Side-chain replacements in a minibinder against a LuxR-family regulator

The binder covered a surface of helix, strand and loop, where exposed nonpolar side chains lay among charged ones. This surface belonged to a two-component transcriptional regulator of the LuxR family from Aurantimonadaceae. All structures and changes in binding described here came from computation, not experiment.

Target sequence: MTNSCLICIVDDDPDVLESTAALLESAGHSTLTYTSPSAFLESDVQECGCLIVDLRMPEMNGLMLQQHLSQRVPDLPCIFISGEGELRVAVEAMKHGAVDFLEKPFAEDDLLTAVQRALERRQAAQEGQAIQCHAAKRISTLSPREQEVLAAVAEGAPSKVIADKFGISRRTVEIHRTNIMRKVGVRNLAELVRLAHQAGSAAGSAPVKM

Starting minibinder: PSKSLKELMKKMEEIFKELYEIAKESGIFRALFRLFKAIKNNESLSDKEKEELMEELYEVLKKFYEEVKKEKQ

A model of the two together, with the target as the first chain:
């Protein structure tokens, strides 16, 4: 299901849940509210498109909730709401990948803007995942040796350096490059490097999923 | 504020200035900047406590900066 815009709100204060949900619904969003982190975790969290969570709650703070979710719904944007004086928890939330943070009291427009940005970020991440998956599939048609050569090419290594690294001739490296480009369907070195970067693993850099 | 805290904050301000030109509409940028200002202006924290928080925030800021630079390539 693409483009589902269900916003989940977790806060132990029912009045905050009601007012926040009303604001978001007046702006055209669908919402579900939960008075505890446990209630949210027992729900169908996969249907949530954006999570708004209070940092300070009796059972489990918002940071602990985010950590539970990172394994189940890694692309779920989380917006944290904090009270005055919760700076250490807020910094920790940003370290764990929060996409926005609002300090109470916040303007209604600030919340609406934060939600819109979070949904746009989610959409961009989903599109990036599709691009990465497609690039990785094209690279998977290469032999293991060809993938090693591609990684070196993507790092900018000249054919002489690649030849020395693999113990083969420069001519053989050039043949590999030509075969790689033909197999993955690119027309030039710049496109090959771009494809490798889109795949994320063939460039020889550390695997990074944001 | 201590000299090391002042140097750290200056480094962070330079990064925020550069990011403003390319990422000012990012929720993460705005959240990081709000946190930076809140820590800087906090009257209850000692300089040592501010430095600890700023170092942690700086690591997040650097990671975000690298992400933004990568996306511009």
């Amino acid at each position: 299901m693409t483009n589902s815009c269900l916003i989940c709100i977790v806060d132990d204060d029912p009045d905050v849940l009601e007012s926040t949900a009303a604001l978001l619904e007046s702006a055209g969003h669908s919402t579900l509210t939960y008075t505890s982190p446990s209630a949210f975790l027992e729900s169908d969290v996969q249907e949530c498109g954006c999570l708004i969570v209070d940092l300070r709650m009796p059972e489990m703070n918002g940071l602990m909730l985010q950590q539970h979710l990172s394994q189940r719904v890694p692309d779920l944007p989380c917006i944290f709401i904090s009270g005055e004086g919760e700076l250490r928890v807020a910094v920790e939330a940003m370290k764990h990948g929060a996409v926005d943070f609002l300090e109470k009291p916040f303007a209604e427009d600030d919340l609406l803007t934060a939600v819109q940005r979070a949904l746009e970020r989610r959409q961009a991440a989903q599109e990036g995942q599709a691009i990465q998956c497609h690039a990785a599939k094209r690279i998977s048609t290469l032999s293991p040796r060809e993938q090693e050569v591609l990684a070196a090419v993507a790092e900018g290594a000249p054919s002489k350096v690649i030849a020395d690294k693999f113990g083969i001739s420069r001519r053989t490296v050039e043949i590999h490059r030509t075969n790689i480009m033909r197999k993955v369907g690119v027309r030039n070195l710049a496109e090959l490097v771009r494809l490798a970067h889109q795949a994320g693993s063939a460039a020889g850099s550390a695997p990074v999923k944001m | 504020p201590s000299k090391s805290l002042k140097e750290l904050m200056k480094k962070m301000e330079e990064i925020f200035k550069e990011l403003y030109e390319i990422a000012k509409e990012s929720g993460i940028f705005r959240a990081l900047f709000r946190l930076f200002k809140a820590i800087k202006n906090n009257e209850s924290l000692s300089d040592k406590e501010k430095e600890e928080l700023m170092e942690e925030l700086y690591e997040v800021l650097k990671k975000f900066y690298e992400e933004v630079k990568k996306e511009k390539q």

The binder's second helix lay across target residues L87, A90, V91, M94 and V99 to F101, while its third met R88 and K95. The binder had 73 residues, so every higher number below belongs to the target. Each round was compared with the baseline, the best design up to that point.

1. A31→L + R34→Y sent computed binding sharply down. Leucine kept alanine's packing on M94 and F101 but not on D100. Tyrosine exchanged arginine's salt bridge to D100 and hydrogen bond to the F101 backbone for a hydrogen bond to E103. Binder E25 also lost R117, and L35 lost F101. Crowding at 31 or the missing charge at 34 could have been responsible.

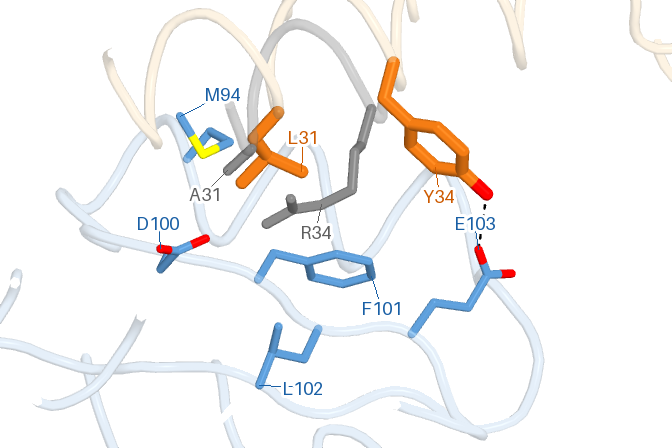
A31→L + R34→Y beside target M94, D100, F101 and E103, with old side chains gray, new ones orange and target residues blue. In every panel, a dashed line is a polar contact in that particular model; the discussion ignores those that don't recur across predictions.

2. E56→R left computed binding about level. In the third helix, glutamate had paired with target K95 while lying near the like-charged E92. Arginine paired with E92 instead, and binder E59 took up K95. These mixed charges apparently accommodated either sign, and the baseline stood.

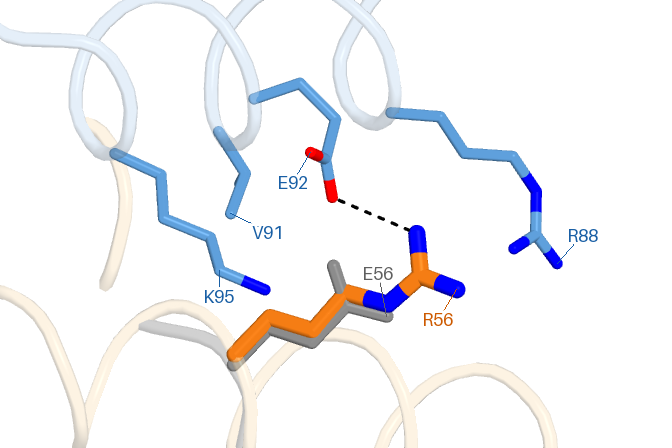
E56→R with target R88, V91, E92 and K95.

3. With E25→D, the score hardly moved. The shorter acid preserved this loop position's salt bridge and backbone hydrogen bond to target R117, although binder A38 lost its packing on L87. Glutamate was retained.

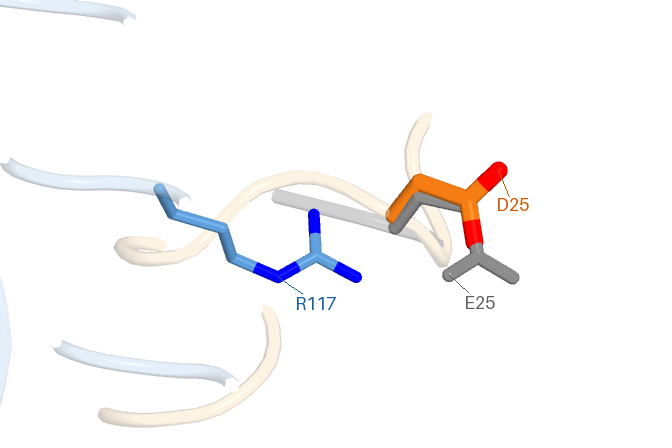
E25→D beside target R117.

4. I39→S + E56→Y was far inferior by the score. Isoleucine had only grazed target L87 and V91, and glutamate had paired with K95. The variant could not be placed reliably on the target, so no new contacts explained the fall, and neither replacement could be singled out.

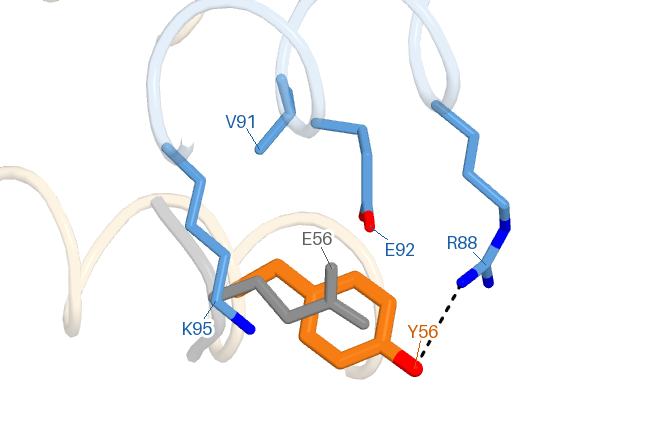
E56→Y with target R88, V91, E92 and K95.

5. I28→E + V60→I made no appreciable difference to computed binding. Glutamate gave up isoleucine's packing and backbone hydrogen bond with target V99, merely brushing V99 and M94. I60 lay against M94 and K95 as valine had, while binder L35 gained M94 and I39 gained L87. Gains may have offset losses, and the pair was not kept.

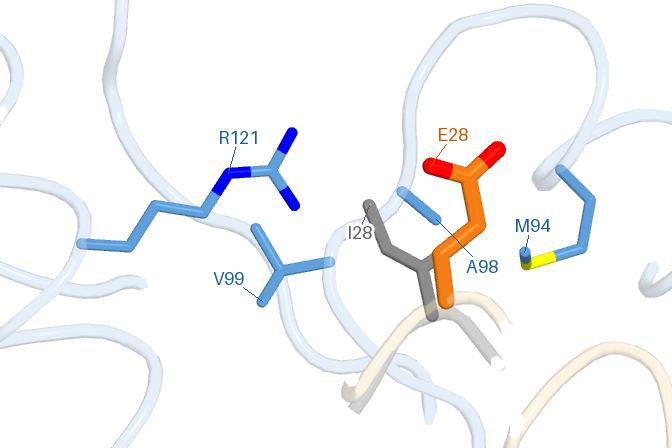
I28→E with target M94, A98, V99 and R121.

6. Computed binding went down with L53→Y. Tyrosine rested on target R88 as leucine had, but in the neighbouring helix A31 lost F101 and A38 lost L87. The larger ring may have shifted the binder's seating.

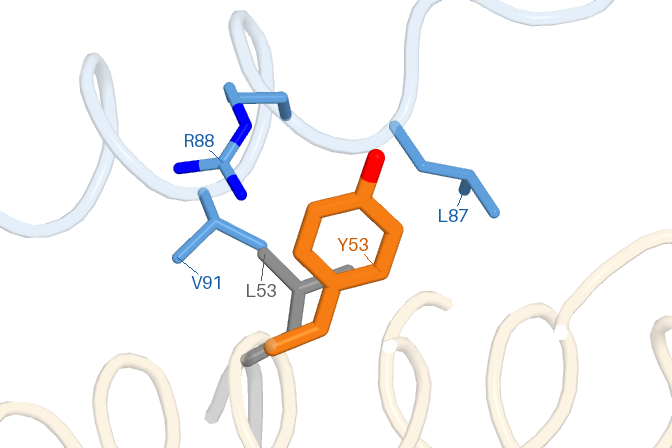
L53→Y with target L87, R88 and V91.

7. L35→M was inferior by the score. Methionine kept leucine's contacts with the nonpolar target residues A90, V91 and F101 and added M94, yet binder A38 lost L87 and E56 lost its salt bridge to K95. A flexible, unbranched chain perhaps fitted less well despite reaching further.

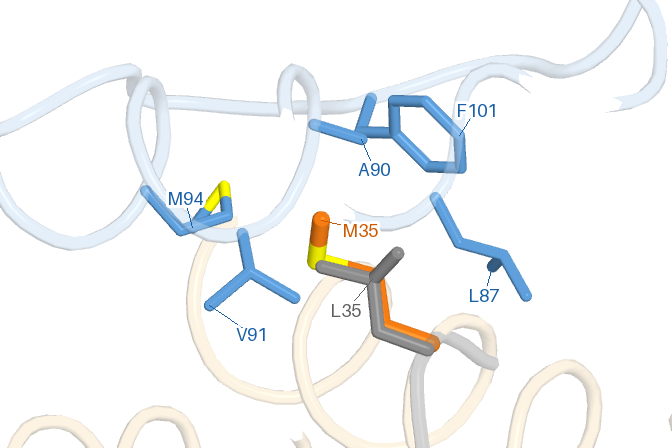
L35→M among target L87, A90, V91, M94 and F101.

8. For K63→M, computed binding was essentially unchanged. Neither side chain made lasting contact with the target from this third-helix position, and the loss of binder A31's packing on F101 carried no evident cost. Lysine stayed.

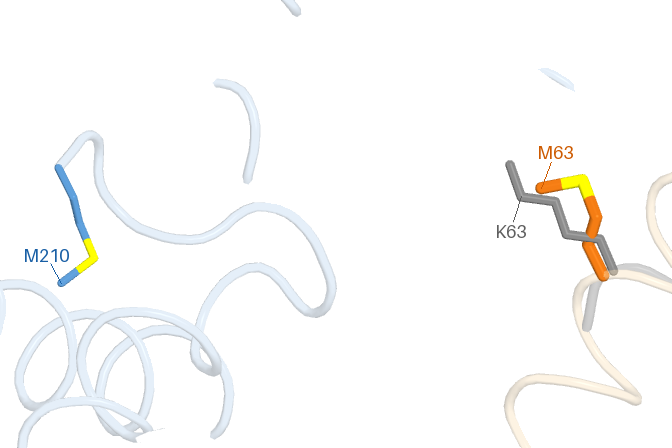
K63→M, drawn with target M210.

9. L35→H brought computed binding down steeply. Leucine had packed on target A90, V91 and F101, whereas the histidine variant had no dependable bound arrangement. A polar ring was probably ill suited to a patch offering few hydrogen-bonding partners.

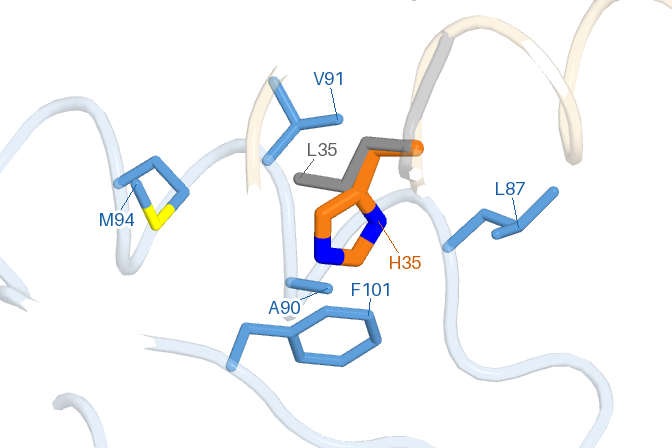
L35→H laid onto the earlier design's pose, with target L87, A90, V91, M94 and F101.

10. By the score, G27→Y + L35→W was greatly inferior. Glycine had lightly touched target V99, D100 and R117, and leucine had occupied the nonpolar patch. With both enlarged, the binder's placement became uncertain. Either ring might have obstructed the close approach of the second helix.

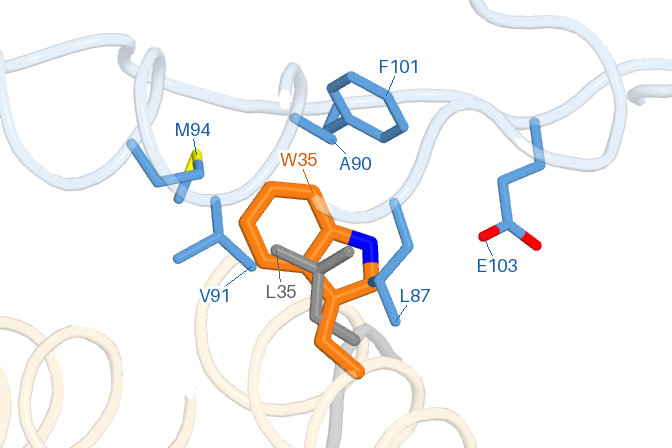
L35→W with target L87, A90, V91, M94, F101 and E103.

11. A38→L sent computed binding up. Alanine, further along the second helix, had reached only target L87. Leucine packed on L87, F101 and E103, and binder R34 gained packing on F101. The larger side chain seemingly filled unused space and extended the nonpolar contact. This design became the baseline.

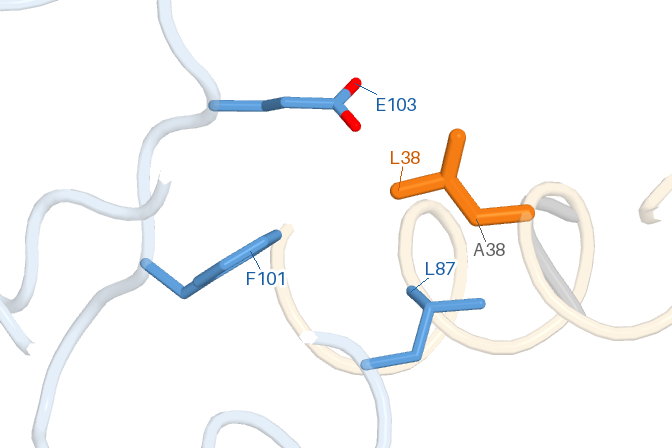
A38→L with target L87, F101 and E103.

12. R30→H + A31→G, added to A38→L, was superior by the score. Arginine had placed a positive charge near target R117, whereas histidine packed against it and formed a hydrogen bond. Glycine traded alanine's packing on M94, D100 and F101 for a backbone hydrogen bond to D100. Binder I28 showed its backbone bond to V99 again, L35 gained M94, and R34 moved its packing from F101 to L102, while E25 lost its salt bridge and V60 lost M94. Relieved repulsion and a closer backbone approach were both plausible causes, but could not be separated. Both replacements entered the baseline.

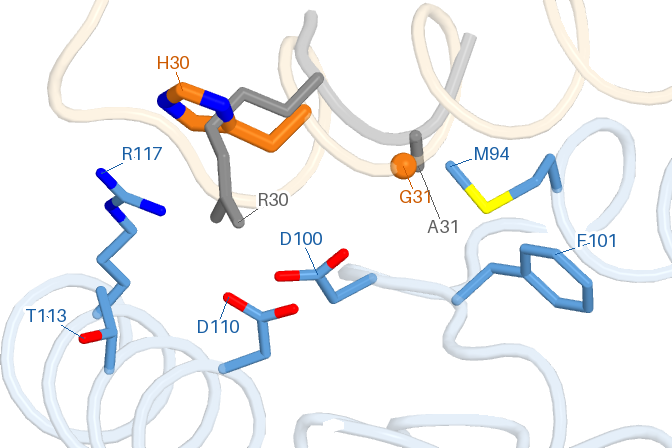
R30→H + A31→G with target M94, D100, F101 and R117.

13. After I28→N, computed binding went down. Asparagine preserved the backbone hydrogen bond to target V99 and added a bond to R121, but no longer packed on V99. That packing may have been worth more than the new bond. Glutamate had been tolerated here in round 5, though alongside V60→I and on an earlier baseline.

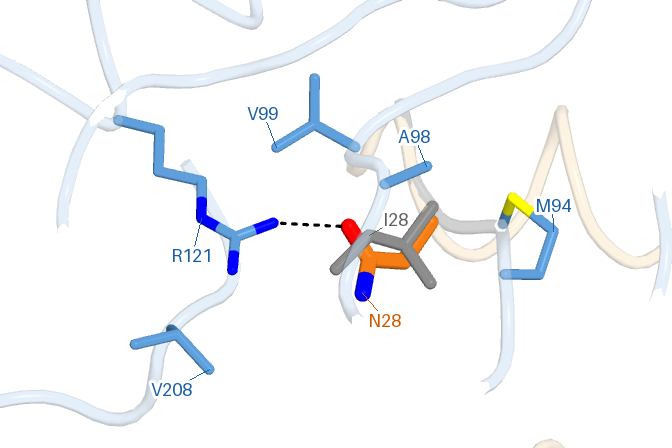
I28→N with target M94, A98, V99 and R121.

14. E25→N was neither superior nor inferior by any clear margin in the score. Glutamate by then only skimmed target R117. Asparagine restored a backbone hydrogen bond to it, while binder G31 lost its bond to D100. The acid appeared dispensable, but the replacement was not adopted.

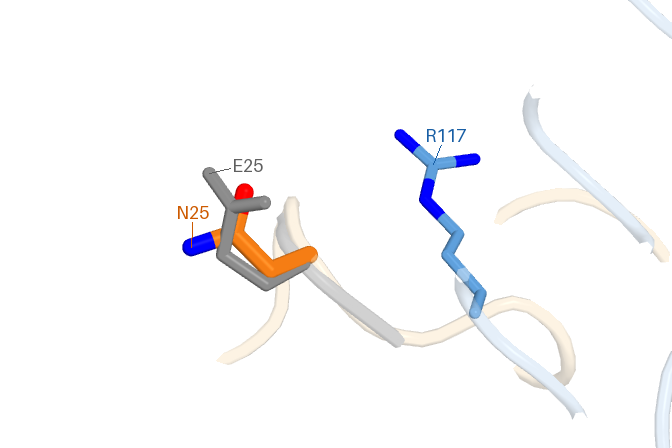
E25→N beside target R117.

15. L35→F produced a large drop in computed binding. Phenylalanine kept leucine's contacts with target A90, M94 and F101 but lost V91, and binder G31 lost its bond to D100. Taken with the other variants at 35, this suggested that the site needed leucine's compact, branched shape as well as its nonpolar character.

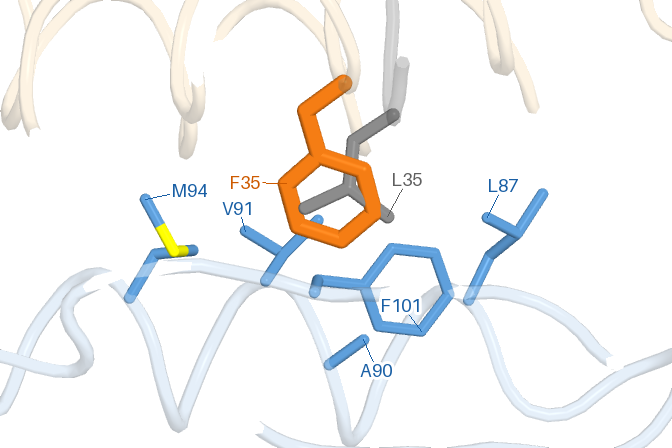
L35→F among target L87, A90, V91, M94 and F101.

The best design overall came from round 12 and carried R30→H + A31→G + A38→L. Its computed binding was far above that of the start, and its interface was predicted with confidence.

Final sequence: PSKSLKELMKKMEEIFKELYEIAKESGIFHGLFRLFKLIKNNESLSDKEKEELMEELYEVLKKFYEEVKKEKQ

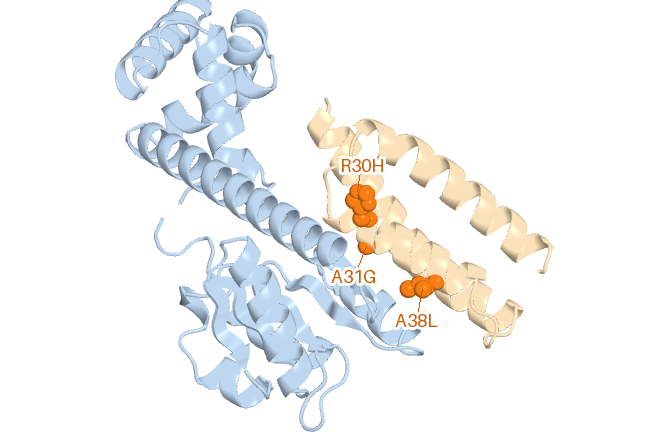
The final complex, with the target pale blue, the binder pale orange and side chains that differ from the start as orange spheres.

For this target, the predictions favored an interface built on the binder's second helix, with leucine at 35 against A90, V91, M94 and F101, and leucine at 38 against L87, F101 and E103. Isoleucine at 28 was preferred to asparagine beside V99. Histidine at 30 and glycine at 31 were favored as a pair, meeting R117 and D100. The best model also kept binder L32 on M94, and R34 bonded to D100 and the F101 backbone.

In the third helix, leucine at 53 was preferred to tyrosine against R88, while the charge at 56 could be reversed with little predicted effect. Positions 25 and 63 likewise tolerated the replacements tried. The predictions argued most consistently against replacing L35, whether with a flexible chain or a ring. They also disfavored the pairs A31→L + R34→Y and I39→S + E56→Y, although the individual contributions remained unresolved.